The binder covers a patch of the bleomycin resistance protein where several β-strands meet the loops beside them. The strands present a largely nonpolar surface, including a tryptophan, a phenylalanine and two methionines, while the loops add prolines, exposed backbone and polar side chains. The binder is a helical miniprotein of 66 residues that faces this patch with two helices and the loop joining them.

Target sequence: MSPILQNHYVLAVHDVRKSADFYVRMLGFRIVRQPPGWVFVAKDSCMIMLGECPNDMPASELGCHSYFAYLRVENADSYYQHMKAQGADLLSPIQDKPWGMREFTVRSPDGHRINIGHIING

Starting binder sequence: SKSTAEQLREAKDRYEQQMRDLAYMLKQMPGFPDEDRGPALAFLERKVAATYARYVAELERILRAN

In silico complex, binder last:
Amino acid sequence: MSPILQNHYVLAVHDVRKSADFYVRMLGFRIVRQPPGWVFVAKDSCMIMLGECPNDMPASELGCHSYFAYLRVENADSYYQHMKAQGADLLSPIQDKPWGMREFTVRSPDGHRINIGHIING
Amino acid sequence: SKSTAEQLREAKDRYEQQMRDLAYMLKQMPGFPDEDRGPALAFLERKVAATYARYVAELERILRAN
Repeated sequence: MSPILQNHYVLAVHDVRKSADFYVRMLGFRIVRQPPGWVFVAKDSCMIMLGECPNDMPASELGCHSYFAYLRVENADSYYQHMKAQGADLLSPIQDKPWGMREFTVRSPDGHRINIGHIING
Repeated sequence: SKSTAEQLREAKDRYEQQMRDLAYMLKQMPGFPDEDRGPALAFLERKVAATYARYVAELERILRAN
């Protein structure tokens, strides 16, 4: 089987500029394209395509389905401290989980939820 | 307080606005690189279907409440 080349998360958001600012400031993404009505942000192997749907149901009304990604990183604590200092909406404190991950959950201004974690050695 | 006709009209207006948003996003896609166009189109296809399904469910709810 050939390799996977790229993942693409595609999200409906109410305001693409506000959403993109969150990913840039909080997670270190960069804006790679801005077609009218869209913004694409990327970091490392992760691409998020934001489509502007100002009249759609907000992600906060999706319940458990507002969670769209688990970002496995080398150091979740560094992400947590940066996002906390920047005032991000942290839904849980960072902690070790029974499944061997040290992780936390953040909510975007759109109501999408993201887990960020790293594998615990030991 | 709201009549059935008013509720149906409001549901239709909301649906039409949502569909206009999706149509605008679709119009931009001929200019996308090939690697981005497919994922965007797959997303829009699903969003169109979900938007229609929610509209139908809302109409059914309104009519059942009469």

All structures and changes in binding described here are computed, and none has been checked by measurement. Each round makes one or two substitutions in the parent sequence, meaning the best design so far, and compares the variant with it.

Round 1 makes Y24L in the binder's first helix, and the substitution is predicted to be neutral. Tyr24 lies against Pro36 and Gly37 in a target loop. Leucine keeps the proline contact but no longer reaches the glycine, and farther away the binder's Arg54 loses touch with the target's Met57. A smaller nonpolar side chain apparently covers this loop well enough without the ring or hydroxyl. With nothing gained, the parent sequence keeps Tyr24.

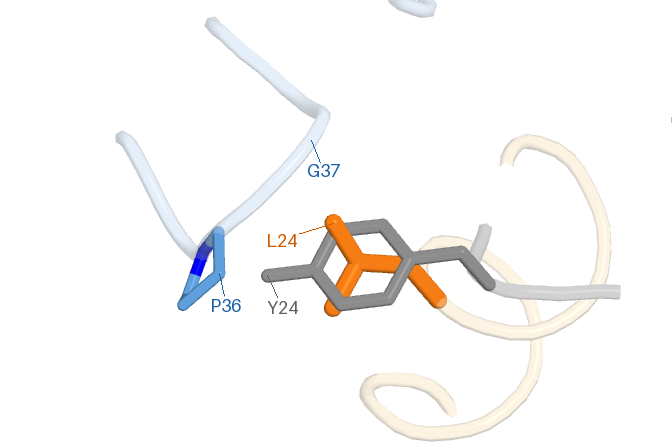
Y24L beside the target's Pro36 and Gly37, with the old side chain in gray, the new one in orange and target residues in blue. Only one of the repeated predictions is pictured each time, with dashes for its possible hydrogen bonds; only those that persist from model to model count as bonds in the text.

In round 2, D21Y, also in the first helix, is predicted to be deleterious. Asp21 rests against the target's Pro54 and Asn55 and forms hydrogen bonds with both the backbone and the side chain of Asn55. The tyrosine variant cannot be placed reliably on the target, so its contacts are unknown. A bulky ring is probably a poor replacement for a short carboxylate positioned to accept those bonds, and the aspartate stays.

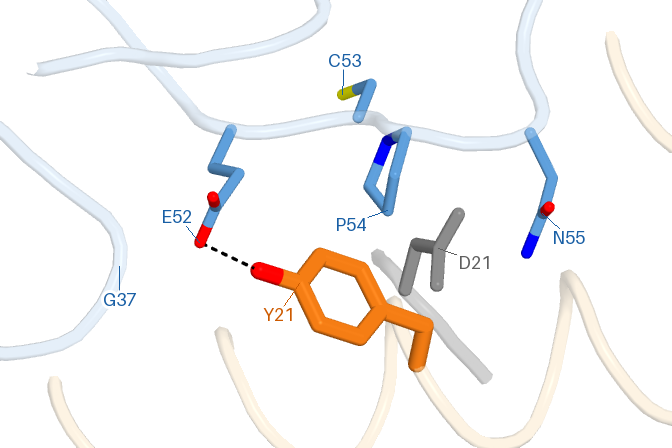
D21Y with the target's Gly37 and the stretch from Glu52 to Asn55.

Round 3 tests F43N in the second helix, a change predicted to be strongly harmful. Phe43 lies across Val10, Leu11 and Ala12 on a target strand, where its ring can shield nonpolar surface from water. No dependable bound structure emerges for the variant, but asparagine is smaller and polar and would presumably leave much of that surface uncovered. The substitution is dropped.

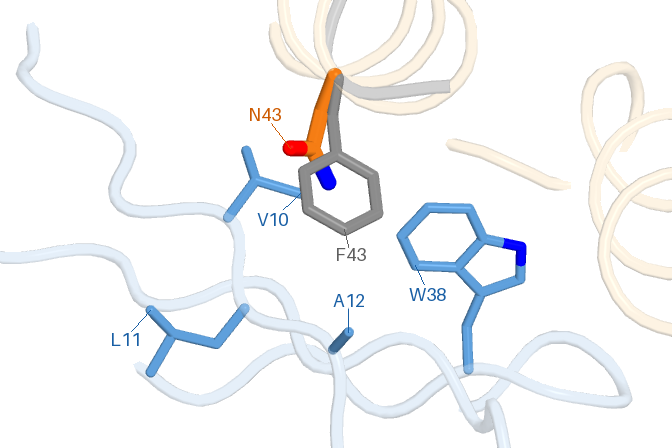
F43N, overlaid on the parent's pose, near the target's Val10, Leu11, Ala12 and Trp38.

F32E, in the binder's connecting loop, is predicted to be harmful in round 4. The parent's Phe32 nestles among the target's Pro35, Trp38 and Phe40, a cluster of rings well suited to an aromatic partner. How the variant would sit is uncertain. The likely cost is twofold, since glutamate gives up the ring packing and brings a charge that is expensive to strip of water. Phe32 is retained.

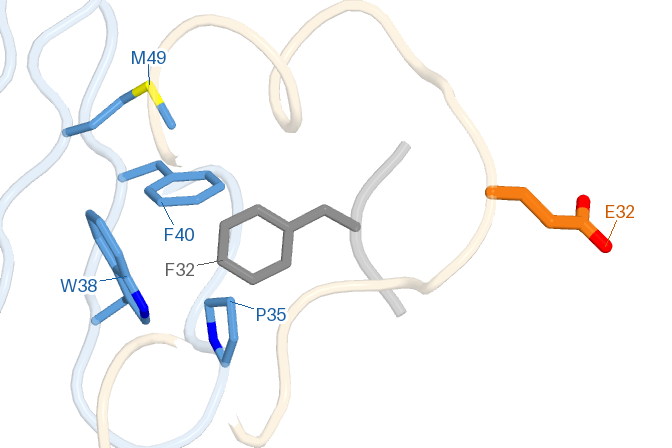
F32E, superimposed on the parent's pose, with the target's Pro35, Trp38, Phe40 and Met49.

Round 5 changes the next loop residue with P33G, which is predicted to be harmless but no improvement. The binder's Pro33 touches the target's Arg33, whereas glycine makes no lasting contact. Elsewhere, the binder's Asp36 gains a salt bridge to that arginine, and its Pro39 and Phe43 reach the target's Met49 and Trp38, respectively. In exchange, the target's Trp38 loses a hydrogen bond to the binder's Met25 backbone and contact with its Gln28, and the binder's Arg54 leaves the target's Met57. These shifts may roughly cancel, and the parent sequence is unchanged.

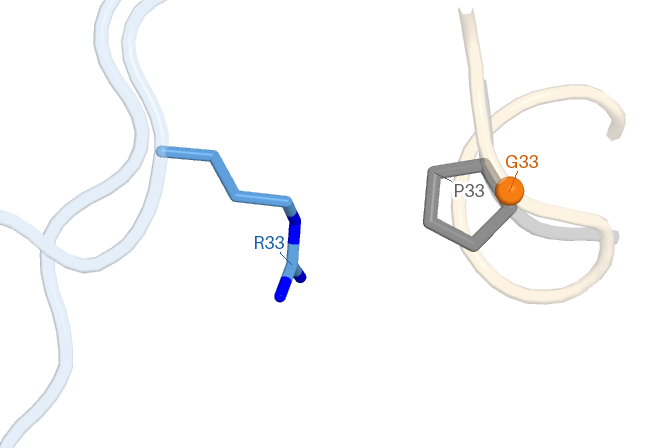
P33G in the binder, next to the target's Arg33.

For round 6 the substitution is D21P, and it is predicted to be severely deleterious. Proline has no side-chain group to reproduce the hydrogen bonds between Asp21 and the target's Asn55. It also lacks the amide hydrogen that a residue within a helix normally donates. The variant has no trustworthy bound model, but a distorted helix on top of the lost bonds could explain why proline fares worse than tyrosine. It is not carried forward.

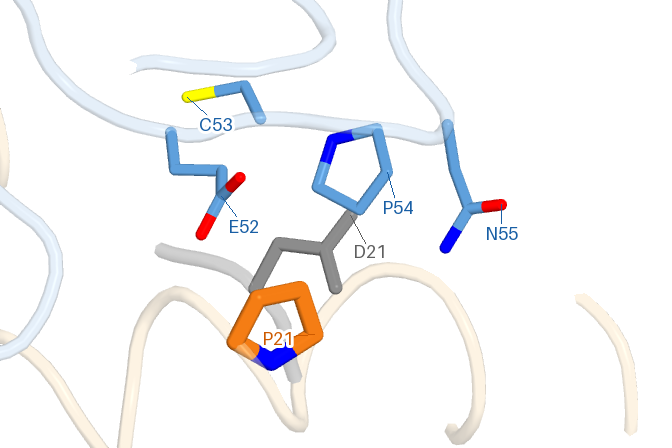
D21P alongside the target's Glu52, Cys53, Pro54 and Asn55.

Round 7 introduces R54H in the second helix, and the effect is predicted to be neutral. Arg54 forms a salt bridge with the target's Asp56 and leans on Met57, while histidine keeps only the methionine contact. The binder's Asp21 gains contact with the target's Cys53, and its Asp36 pairs with the target's Arg33. Meanwhile, the binder's Tyr24 parts from the target's Pro36, and its Met25 loses the backbone hydrogen bond to the target's Trp38. The Arg54 salt bridge thus seems dispensable, or at least easily compensated. The parent sequence stands.

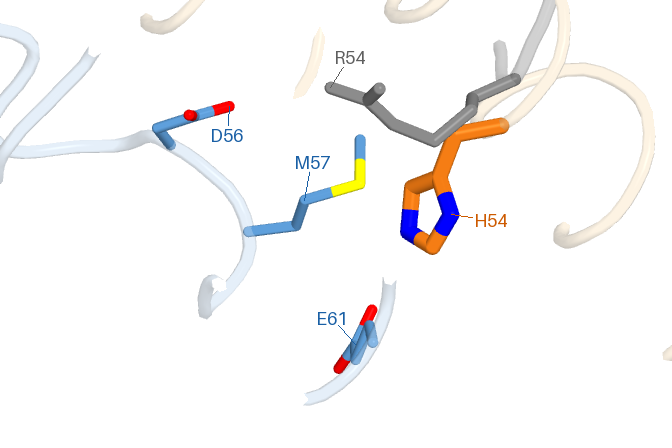
R54H near the target's Asp56, Met57 and Glu61.

Round 8 combines F43N with R54Q, and the pair is predicted to be strongly deleterious. It removes both the ring that covers the target's Val10, Leu11 and Ala12 and the charge that pairs with the target's Asp56, and the variant's placement is unresolved. F43N alone already carries a large predicted penalty, so it could account for the result, leaving the effect of R54Q unknown. Neither is kept.

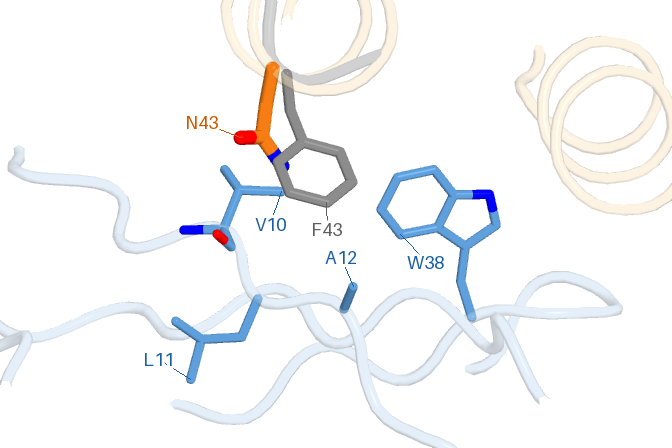
F43N from the double variant, overlaid on the parent's pose, with the target's Val10, Leu11, Ala12 and Trp38.

In round 9, D36L and K47Q, both in the second helix, are together predicted to be harmful. In the parent, Asp36 sits against the target's Phe40, and Lys47 forms a salt bridge with the target's Asp56. The new side chains cannot be positioned with confidence. Uncharged glutamine cannot preserve the salt bridge, and leucine may fit its surroundings poorly, but neither substitution is tested alone, so the blame cannot be divided. Both are set aside.

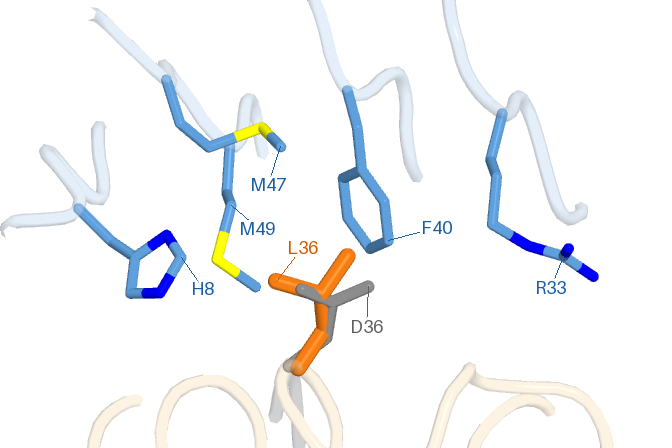
D36L among the target's His8, Arg33, Phe40, Met47 and Met49.

P39A, the substitution of round 10, is predicted to be very harmful. Pro39 sits early in the second helix and touches the target's His8, and the alanine variant yields no convincing complex. That modest contact hardly explains so large an effect. Proline's rigid ring may also shape the start of the helix and so position its neighbours. The parent sequence keeps it.

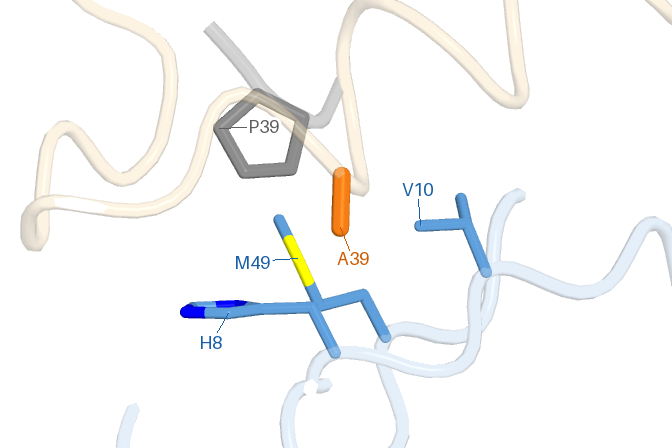
P39A, laid over the parent's pose, beside the target's His8, Val10 and Met49.

Round 11 makes D21M, which is predicted to be highly deleterious. Methionine is flexible and comfortable in a helix, but it cannot match the hydrogen bonds that Asp21 makes with the target's Asn55. Although the variant's contacts are undetermined, aromatic, cyclic and flexible replacements have now all fared worse, which suggests that the short polar side chain itself matters. Asp21 remains.

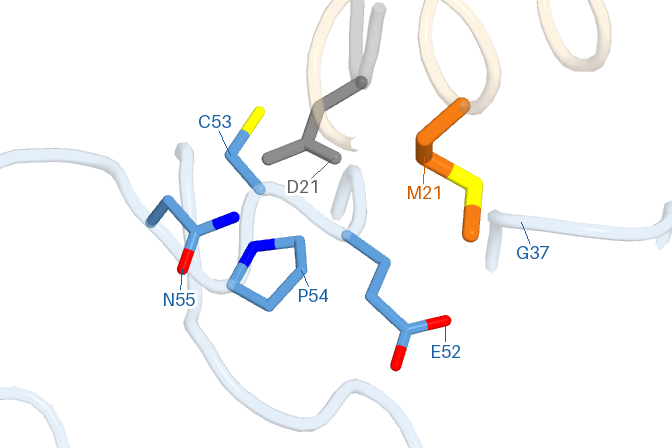
D21M with the target's Gly37, Glu52, Cys53, Pro54 and Asn55.

Round 12 tests M25L in the first helix, and it is predicted to be strongly beneficial. Met25 contacts the target's Trp38, Gly51 and Cys53, and its backbone forms a hydrogen bond with Trp38. Leucine preserves that bond and the packing against Trp38 and Gly51, while trading Cys53 for Gly37. The binder's Asp21 now touches the target's Cys53 instead.

These changes look small for such a large predicted gain. One plausible reading is that branched leucine fits the shallow surface between the tryptophan and the two glycines more snugly, and has less flexibility to lose on binding than methionine. The M25L variant becomes the parent sequence.

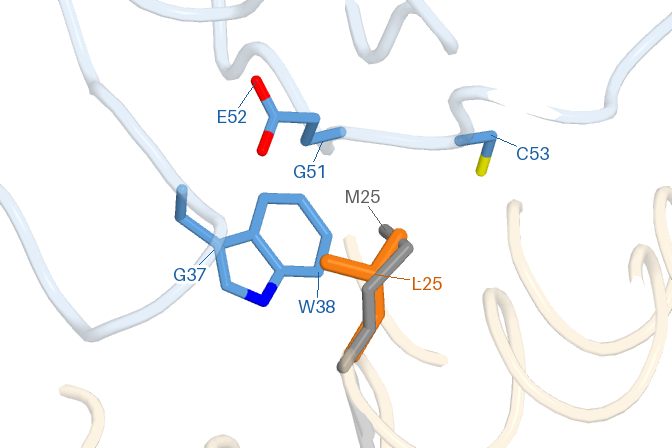
M25L against the target's Gly37, Trp38, Gly51, Glu52 and Cys53.

In round 13, L25Y is predicted to be severely harmful relative to this new parent. Leu25 sits against the target's Gly37, Trp38 and Gly51, and packing against glycine means approaching the backbone closely. No reliable arrangement is found for tyrosine, whose long, rigid ring is probably too large for the space. Shape appears to count for more than bulk here, and Leu25 stays.

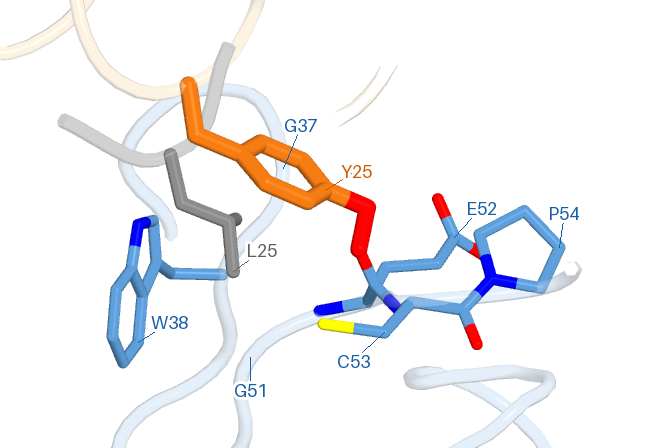
L25Y with the target's Gly37, Trp38 and the stretch from Gly51 to Pro54.

Round 14 brings P39H, predicted to be strongly deleterious. It replaces the proline that meets the target's His8, and where the histidine would settle is unclear. Since both small alanine and larger histidine fare badly, size alone is an unlikely explanation. The two results point toward a need for proline's particular shape or backbone constraint, and Pro39 is again retained.

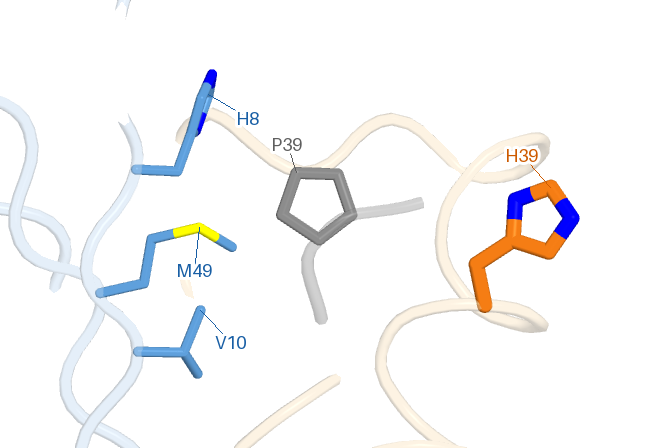
P39H, superimposed on the parent's pose, near the target's His8, Val10 and Met49.

Round 15 pairs Q17A in the first helix with D36F in the second, a combination predicted to be helpful. Ala17 touches the target's Asn55, as Gln17 does. In the current parent, Asp36 forms a salt bridge with the target's Arg33 and contacts Phe40. Phenylalanine gives up the charge pairing but lies against the target's His8, Arg33, Phe40, Met47 and Met49.

Aromatic rings pack well with other rings and with methionine, so filling this site is an attractive explanation, although neither substitution is isolated. The earlier variant with leucine here, which also carries K47Q, fares worse, so a nonpolar residue is no guarantee of a gain. Both Q17A and D36F enter the parent sequence.

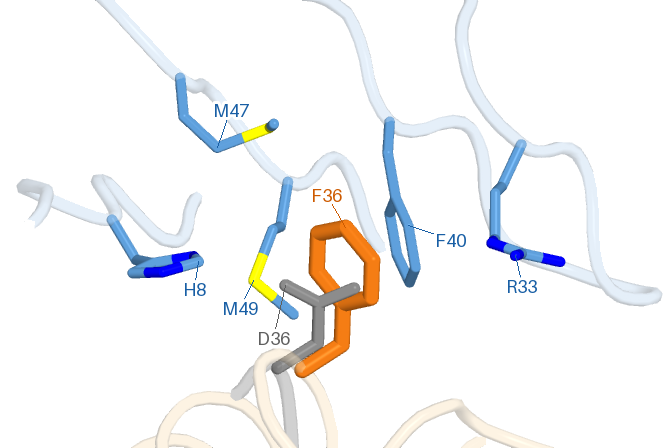
D36F among the target's His8, Arg33, Phe40, Met47 and Met49.

A17L, in round 16, is predicted to be neutral. Alanine and leucine both touch the target's Asn55, and the longer side chain finds no additional partner. This position seems to tolerate extra bulk without profiting from it, so the parent sequence keeps Ala17.

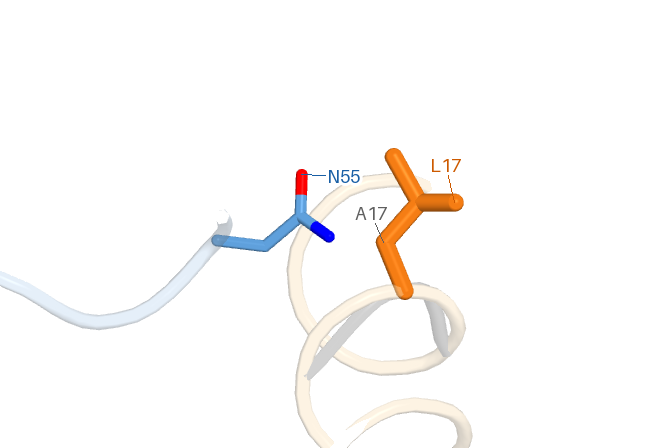
A17L next to the target's Asn55.

Round 17 makes E35R near the start of the second helix, and it is predicted to be beneficial. Glu35 only grazes the target's His8. Arg35 comes close to the target's Arg33, a meeting of like charges that would ordinarily be unfavorable, and the binder's Phe36 loses its contact with that same target arginine. The contacts do not explain the predicted gain. E35R is carried forward.

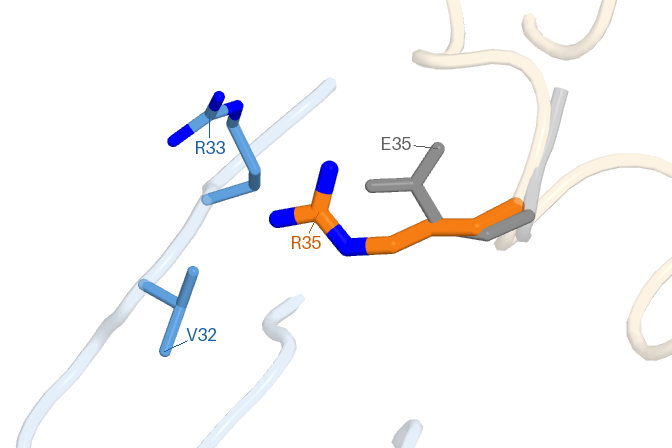
E35R near the target's Val32 and Arg33.

The best design overall carries Q17A, M25L, E35R and D36F. It is predicted to bind far better than the starting sequence, and its interface is modelled with confidence.

Final binder sequence: SKSTAEQLREAKDRYEAQMRDLAYLLKQMPGFPDRFRGPALAFLERKVAATYARYVAELERILRAN

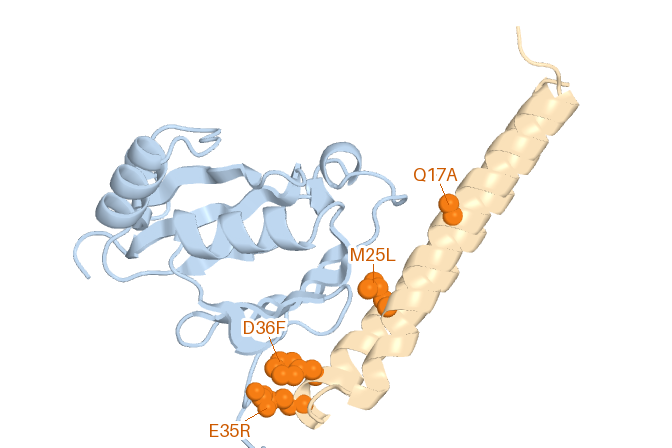
The whole final complex, with the target in pale blue, the binder in pale orange and side chains that differ from the start as orange spheres.

Against this target, the predictions favor a binder that covers the nonpolar strands with well-fitted side chains and meets the adjoining loop with hydrogen bonds. They favor phenylalanine at binder position 43, over the target's Val10 to Ala12, and at position 32, among the target's Pro35, Trp38 and Phe40. Position 25 does best with compact leucine against the target's Trp38, position 21 with aspartate bonded to the target's Asn55, and position 39 with proline. The binder's Phe36, facing the target's Phe40, Met47 and Met49, is favored in combination with Ala17, and its Arg35 is favored for reasons that remain unclear.

Binder positions 17, 24, 33 and 54 accept the single substitutions tried with little predicted effect. Keeping the salt bridge from Lys47 to the target's Asp56 is prudent, though its value is not tested separately. The predictions argue against polar or charged replacements for the rings at 32 and 43, a bulky aromatic at 25, removal of the proline at 39, and side chains at 21 that give up the aspartate's hydrogen bonds.